Client: The target is an archaeal DUF4145 domain-containing protein: MISEREKVQIFLMEIQDIDDQINKQEHMRALRGMRALIEGLCKEICRINGFKIPENPKIPNLSGTLISNKIIDGHMKSWFDAFYSIANEAAHNVDSGNIIDPRPEMRNGVFNTTIEIGNLLILQLITKI

The starting antibody Fv is: VH: EVQLLESGGGLVQPGGSLRLSCAASGFTFGYYTMSWVRQAPGKGLEWVSAILRFDEDIYYADSVKGRFTISRDNSKNTLYLQMNSLRDEDTAVYYCAKGEDYFEDEEFADWGQGTLVTVSS VL: DIQMTQSPSSLSASVGDRVTITCQASQDIGGYLNWYQQRPGKAPKLLIFEAFMLQTGVPSRFSGSGSGTDFTFTISSLQPEDIATYYCQQDWDARQTFGQGTKLEIK

Predicted structure:
């Protein structure tokens, strides 16, 4: 069985991998990694607090569980929904050769904010251990 | 490198039992979702069962629920599928597959070679 | 369960042709769709994840697109080594499902 402390170390490694991907301009991989990180953190917060994990454990359902249990507020849920929309926008391209990021500045702002949210969620796990 | 090797397949009569094993190496075994996927001769792929990372949740296809049990032993880096009350339709090659991400993604980037289970009178 | 329907079931094409395979989900799965190649007698191989992301080491002639319920897989210039059966798979639901497969042959 993997300890909660070991899980936290893995989450920290994932943040570093995402930061490395951003620095290498691998933005689509970074978006995928961020979605996976947030979903994993939300699931673990549900698990350590004994909340029921949704059958479809994707960000909209997980954040719904967290807001219902007062772990996050409406501002953070709005951020999760905005991030999820941006990550799914990357999957909506019709032709991979024509993938265009129309707003690099907005993407960078989303990356930085998502990393900070990841760090805040990790801190919540650490304080519960 | 990730390596997955299935074993334990063979010929069994209907109503019988069989335990499949998947020996894993090249990664931290308990940190990843592991799955069984099967393929009947001449047919397509069918997902069978998964055990999520950290052994947090277990899922089964309806066709095997109540008859099959997925488990793993992290000290032996081995995934298991206990198959009971076997039926003719369970005849297939059984693949072991590893999830790609530390936490969430269930795309199957690494597969074993498969082990054949034949259920026949 | 989410049903995944591929079209066509089989396909013959010449080397150099553009090949298109479609996959339809019975409900909205966002971009949670993966594509696999299975050569005769071999285990499946992941080609594309999250509808359009190319797996490491996969040639650029392979591509994917779509979201929601309708997805497309394309080989821009068919090569002889692309003889295989191709599968889509959803991982939106923890209880994953595969399409029935598309068998691709060279004329």

Consultant: Every structure and outcome here comes from computation, not from measured binding.

Client: Numbering sequentially along each chain, with H: for heavy, L: for light and no prefix for the target, take H:Phe103→Tyr. The phenylalanine, in CDR-H3, packs against Glu14. Would this mutant be predicted to lose grip?

Consultant: No, its predicted grip stays about the same. The tyrosine rests on Ala36 instead, and the light chain loses hydrogen bonds to Glu39 and Lys58. The added hydroxyl finds no partner, so the starting design remains the current lead.

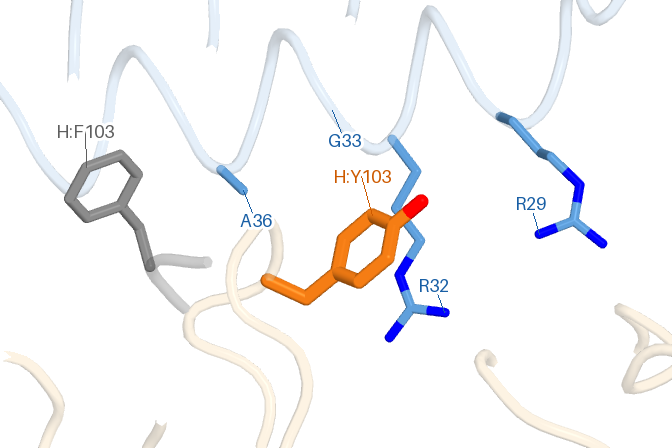
H:Phe103→Tyr near Arg32, Gly33 and Ala36, with the old binder laid onto the new pose; the old side chain is gray, the new one orange and target residues blue. These views use one predicted model apiece and draw its polar contacts as dashes; a bond that most other predictions lack is treated as absent in the text.

Client: H:Glu104 forms a salt bridge with Lys43 and touches Gly40, but lies near the like-charged Glu39. Does H:Glu104→Tyr push predicted affinity up or down?

Consultant: Neither direction, it seems. The tyrosine makes no lasting contact. Losing an attraction and a repulsion together may roughly cancel out.

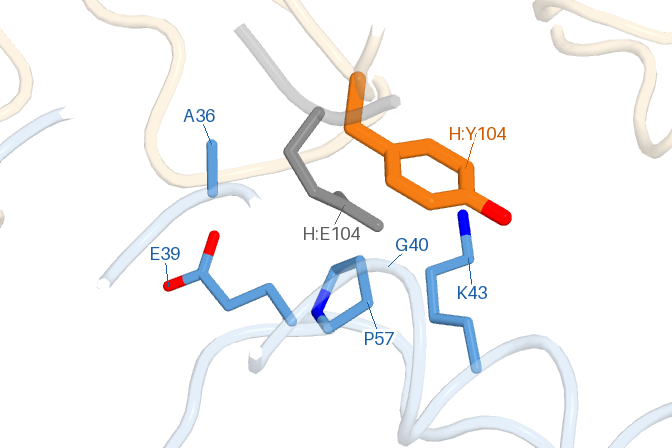
H:Glu104→Tyr with the target's Glu39, Gly40 and Lys43.

Client: H:Tyr102 lies against Glu14. Does H:Tyr102→Arg render the binder less effective in the model?

Consultant: No, about equally effective. The arginine forms a salt bridge with Asp17, which may simply compensate for the lost ring packing.

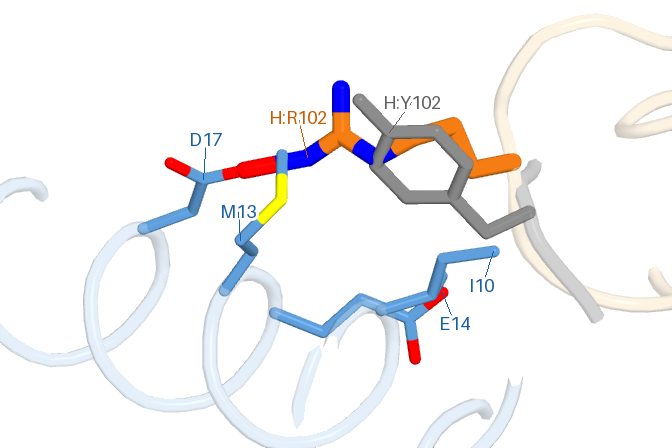
H:Tyr102→Arg with the target's Glu14 and Asp17.

Client: L:Asp93, in CDR-L3, only grazes Glu55 and Asn56. What's the predicted binding outcome of L:Asp93→Ser?

Consultant: No meaningful shift. Serine grazes the same residues, so the charge appears to matter little in this design.

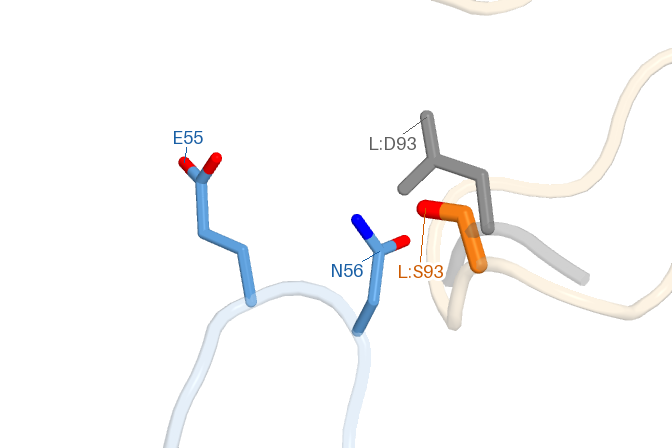
L:Asp93→Ser with the target's Glu55 and Asn56.

Client: Next door, L:Trp92 packs against Lys58. Would L:Trp92→Phe be a predicted gain or loss?

Consultant: Neither one. Phenylalanine keeps Lys58 and also meets Asn56. A smaller ring seems sufficient to lie against this target loop.

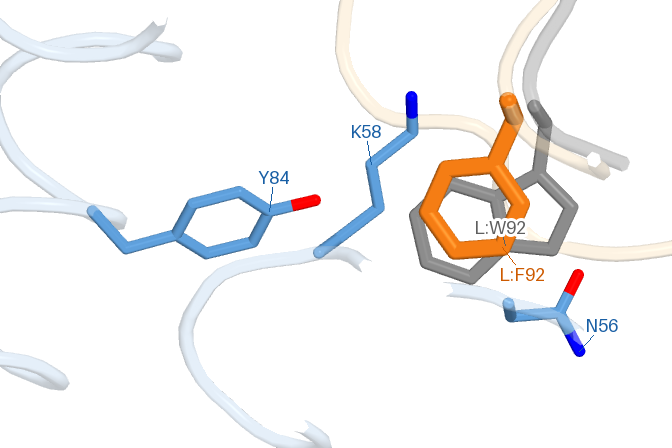
L:Trp92→Phe with the target's Asn56, Lys58 and Tyr84.

Client: If H:Phe103→Asn replaced the ring on Glu14 with a small amide, would the modelled grip loosen?

Consultant: No, it holds about steady. Asparagine touches Ala36, while L:Tyr32 loses its hydrogen bond to Glu39. The ring apparently isn't essential here.

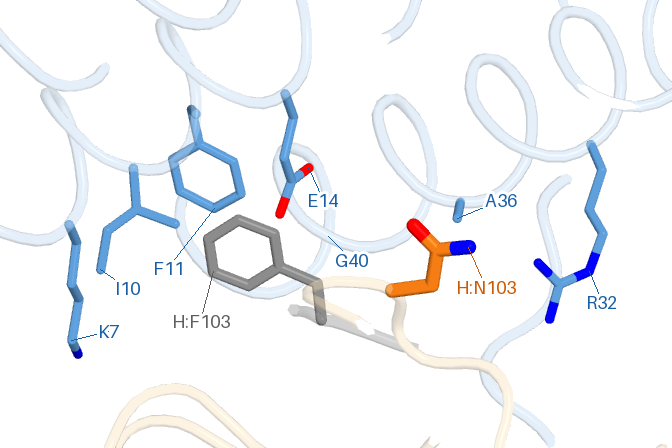
H:Phe103→Asn with target residues including Glu14, Arg32 and Ala36.

Client: I'd welcome your opinion on H:Phe103→Tyr/L:Trp92→Tyr, replacing the rings on Glu14 and Lys58. Does computed affinity rise or fall?

Consultant: It hardly moves. H:Tyr103 covers Glu14, Gly33 and Ala36. L:Tyr92 packs against Asn56 and Lys58, with a backbone hydrogen bond to the latter. These aromatic swaps probably fill much the same roles as the originals.

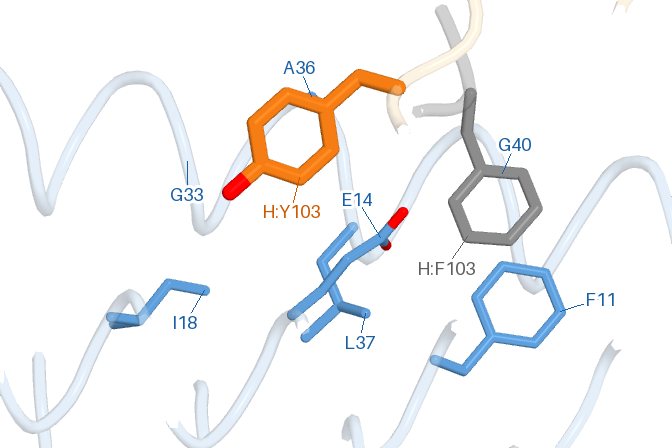
H:Phe103→Tyr with target residues including Glu14, Gly33 and Ala36.

Client: H:Gly30, in CDR-H1, just brushes Ile2. Is H:Gly30→Pro expected to make binding less effective?

Consultant: No, the prediction is essentially unchanged. Proline has no stable contact. It restricts the backbone, but this peripheral position seems to tolerate that.

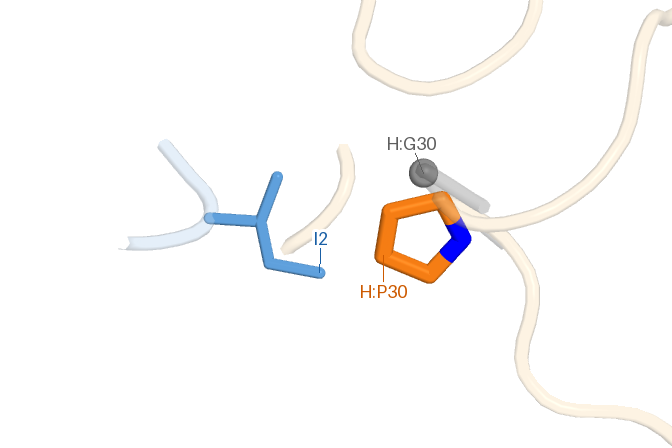
H:Gly30→Pro with the target's Ile2.

Client: What outcome is predicted for H:Phe103→Lys, which puts a positive charge in place of the ring touching Glu14?

Consultant: No real shift. Lysine doesn't pair with Glu14 or settle on anything else. Meanwhile H:Phe54 reaches Phe11, H:Asp57 pairs with Lys43, and the backbone of L:Trp92 hydrogen-bonds to Lys58, perhaps compensating. Tyrosine, asparagine and lysine all being tolerated suggests position 103 contributes little to this design.

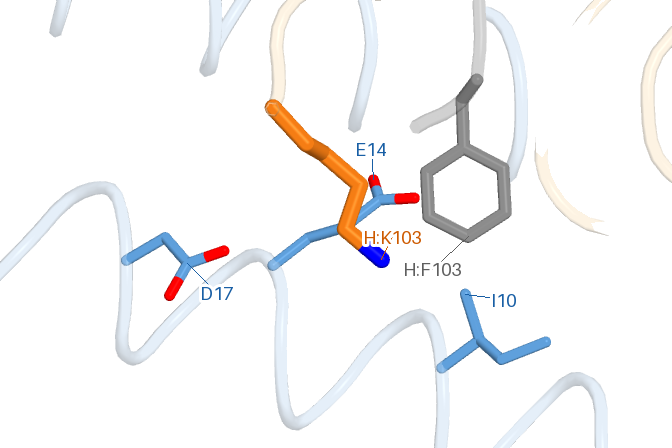
H:Phe103→Lys near Ile10, Glu14 and Asp17, with the old binder laid onto the new pose.

Client: H:Glu107 forms a salt bridge with Arg32. Would H:Glu107→Gln be a gain or a loss in modelled binding?

Consultant: Neither, although the binder shifts position. Glutamine only skims Arg32. L:Tyr32 leaves Glu39 and Lys58 and packs against Arg32, which L:Phe49 releases, while the heavy chain picks up Phe11 and Asp17. That rearrangement may offset the missing bridge.

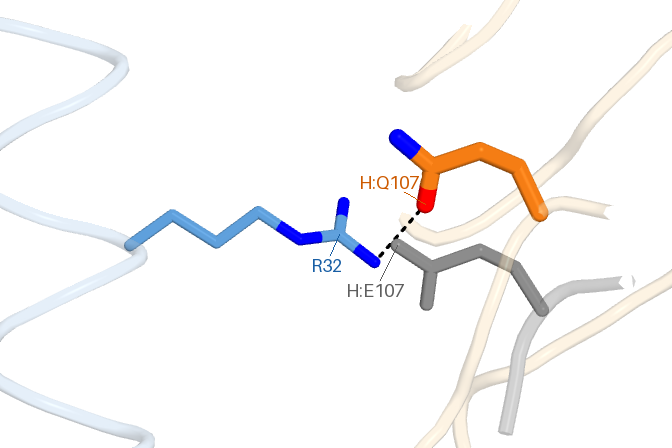
H:Glu107→Gln with the target's Arg32.

Client: L:Gly30, in CDR-L1, has no consistent contact, and L:Ala94 only brushes Glu55 and Asn56. Would L:Gly30→Glu/L:Ala94→Tyr lose grip in the prediction?

Consultant: No, its predicted grip tightens, and this mutant becomes the current lead. L:Glu30 packs against Tyr84 and hydrogen-bonds to it. L:Tyr94 hydrogen-bonds to Lys43 and rests on Pro57. The backbone bond to Lys58 passes from L:Asp91 to L:Trp92, while H:Asp57 loses its bridge to Arg47 and L:Tyr32 its bond to Glu39. Longer side chains plausibly reach surface that glycine and alanine couldn't, but neither replacement can be credited alone.

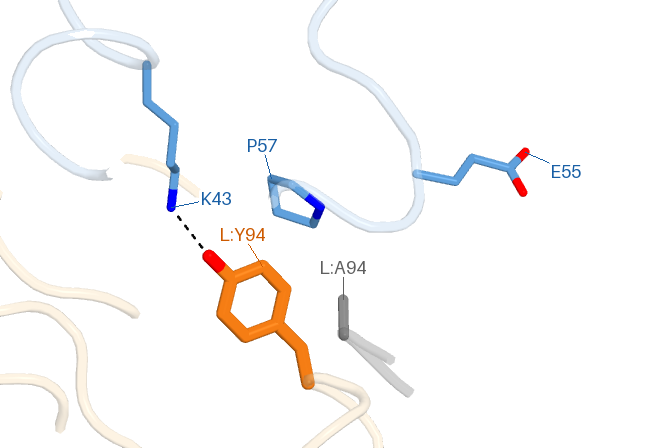
L:Ala94→Tyr with the target's Lys43, Glu55 and Pro57.

Client: In this current lead, H:Phe103 touches Glu14, Gly33 and Ala36, and H:Glu107 pairs with Arg32. Does H:Phe103→Tyr/H:Glu107→Asp send predicted affinity up or down?

Consultant: Neither way, apparently. Tyrosine keeps Gly33 and Ala36, and the shorter aspartate still reaches Arg32. Both replacements largely preserve the chemistry, which probably explains the tie. The current lead stays.

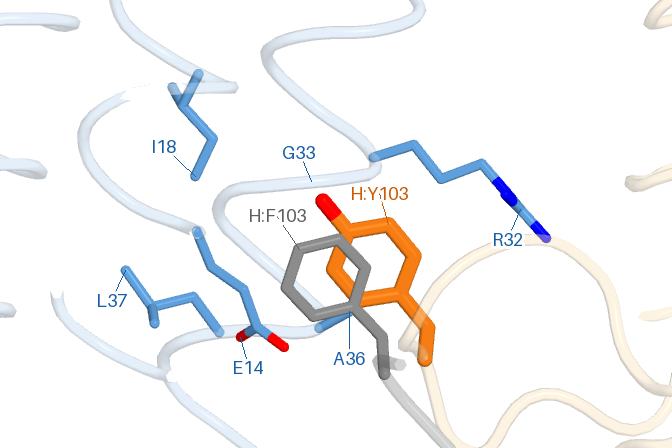
H:Phe103→Tyr with target residues including Glu14, Gly33 and Ala36.

Client: H:Asp105 also forms a salt bridge with Arg32. Does H:Asp105→Ile make the binder less effective in the model?

Consultant: No, it is predicted to be more effective, and joins the two light-chain replacements in the current lead. Yet isoleucine makes no persistent contact. H:Tyr31 gains a hydrogen bond to Glu6 and L:Tyr32 one to Arg35, while L:Tyr94 lets go of Lys43 and Pro57. Arg32 has other acidic partners, so this aspartate may have been surplus, and replacing it may let the loop settle differently.

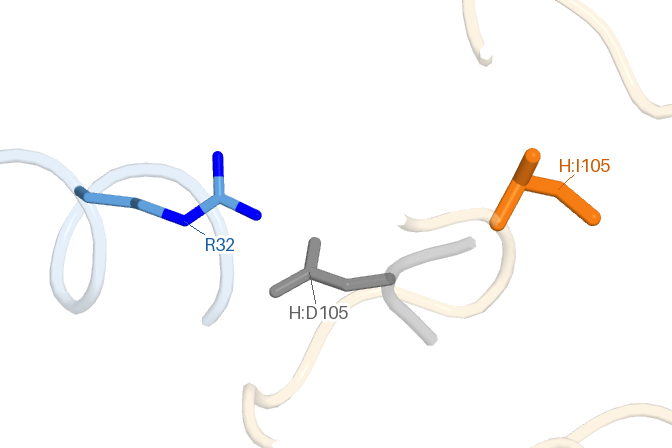
H:Asp105→Ile with the target's Arg32.

Client: H:Tyr31 now packs against Ile2 and Ile10 and bonds to Glu6. H:Tyr102 covers Glu14, Gly33 and Ala36 and hydrogen-bonds to Asp17. What's the computed outcome of H:Tyr31→Lys/H:Tyr102→Phe?

Consultant: A reduction in predicted binding, so the current lead stands. Lysine touches Ile10 and Glu14 without forming a salt bridge, and loses Ile2 and Glu6. Phenylalanine keeps its packing and adds Ile18, but has no hydroxyl for Asp17. The lost hydrogen bonds are a plausible cause, though the two effects can't be separated.

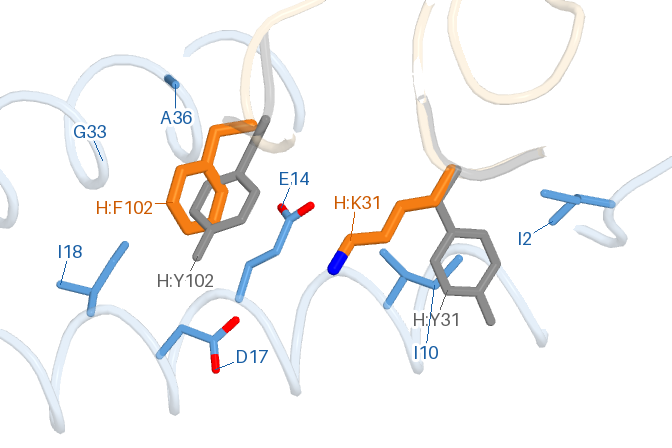
H:Tyr31→Lys/H:Tyr102→Phe with target residues including Ile2, Ile10, Glu14 and Asp17.

Client: L:Asp93 has no regular contact in the current lead. Would L:Asp93→Ser be a predicted gain or loss in this setting?

Consultant: A loss, and it isn't kept. Serine makes no regular contact either, and L:Tyr94 even recovers Lys43 and Pro57, so the contacts don't explain it. The same replacement was neutral in the starting design, which shows how a prediction can depend on the surrounding sequence.

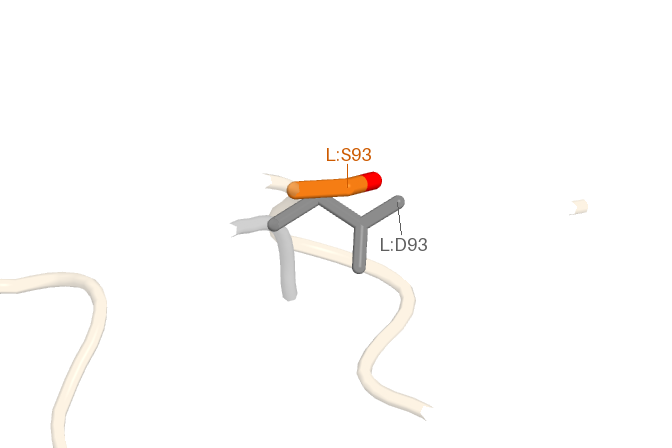
L:Asp93→Ser, with no target residue close enough to draw.

Client: H:Glu106 lightly touches Arg32, and L:Gly31 lightly touches His92. Would H:Glu106→Tyr/L:Gly31→Thr loosen the modelled grip?

Consultant: Yes, it loosens in the model, so the current lead stays. Tyrosine finds no firm contact, and threonine only skims Ala91 and His92. H:Tyr102 slips off Gly33 and H:Phe103 off Arg32. CDR-H3 may sit less well, but either replacement could be responsible.

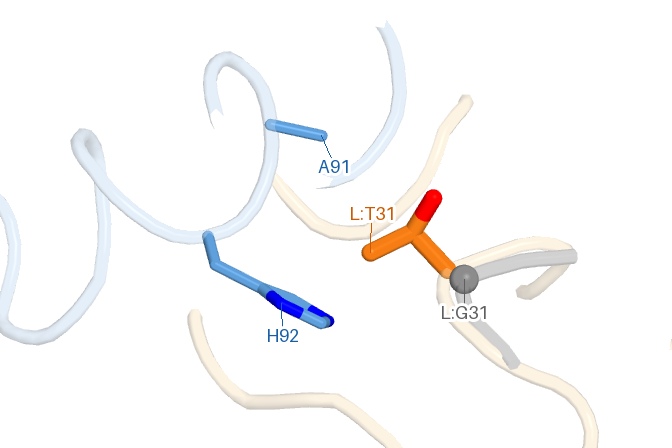
L:Gly31→Thr with the target's Ala91 and His92.

Client: H:Arg53, in CDR-H2, forms a salt bridge with Glu14. Does H:Arg53→Met move expected affinity up or down?

Consultant: Down, in the prediction. Methionine packs against Ile2 and Ile10, while H:Phe54 trades Ile10 for Phe11. H:Tyr31 gains Met13 and H:Tyr102 gains Ile10, but CDR-H3 loses packing on Gly33 and Arg32. The new nonpolar contacts apparently don't repay the lost charge pair.

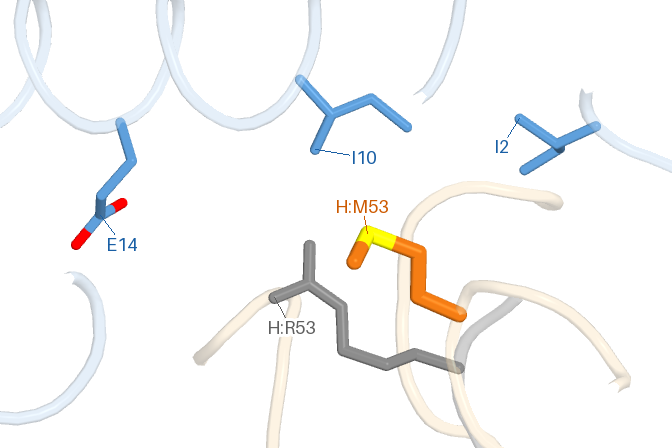
H:Arg53→Met with the target's Ile2, Ile10 and Glu14.

Client: Which design comes out best overall?

Consultant: The one carrying L:Gly30→Glu/L:Ala94→Tyr/H:Asp105→Ile. It is predicted to bind far better than the starting design, with moderate confidence in its modelled interface.

Its sequence is: VH: EVQLLESGGGLVQPGGSLRLSCAASGFTFGYYTMSWVRQAPGKGLEWVSAILRFDEDIYYADSVKGRFTISRDNSKNTLYLQMNSLRDEDTAVYYCAKGEDYFEIEEFADWGQGTLVTVSS VL: DIQMTQSPSSLSASVGDRVTITCQASQDIEGYLNWYQQRPGKAPKLLIFEAFMLQTGVPSRFSGSGSGTDFTFTISSLQPEDIATYYCQQDWDYRQTFGQGTKLEIK

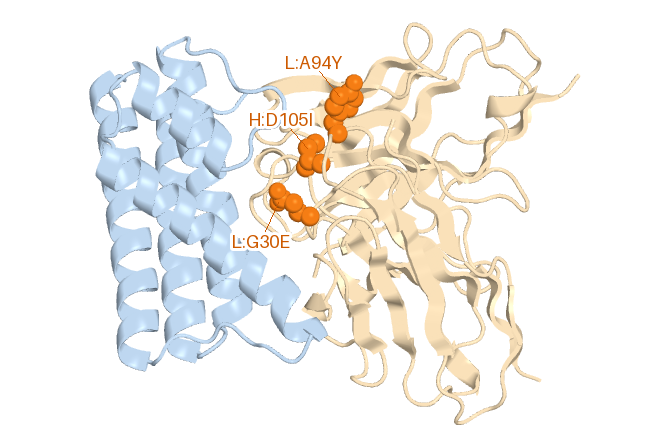
The whole final complex, with the target pale blue, the binder pale orange and side chains that differ from the start as orange spheres.

Client: So what does this target want from a binder?

Consultant: The predictions favor aromatic packing supported by well-placed charges. On the heavy chain, H:Tyr31 and H:Phe54 cover Ile2 and Ile10, H:Arg53 supplies a positive charge for Glu14, and the hydroxyls of H:Tyr31 and H:Tyr102 suit Glu6 and Asp17.

The target's basic residues meet acids: H:Asp101, H:Glu107 and L:Glu50 at Arg32, L:Glu50 also at Arg35, H:Glu56 at Lys7 and Arg47, and H:Glu104 at Lys43 and Arg47. Not every bridge is needed, since isoleucine is favored over aspartate at heavy position 105, and positions 104 and 107 each tolerated losing their charge in the starting design.

On the light chain, L:Glu30 hydrogen-bonds to Tyr84 and Asn88, and L:Tyr32 to Arg35 and Tyr84. L:Phe52 and L:Met53 give nonpolar cover to Met28, and a ring at position 92 lies against Lys58. L:Tyr94 belongs to the favored pair, though its own contacts don't persist.

In the best design, the predictions argue against H:Arg53→Met, L:Asp93→Ser, H:Tyr31→Lys/H:Tyr102→Phe and H:Glu106→Tyr/L:Gly31→Thr. They favor keeping the charge facing Glu14 and the tyrosine hydrogen bonds over trading them for extra nonpolar packing.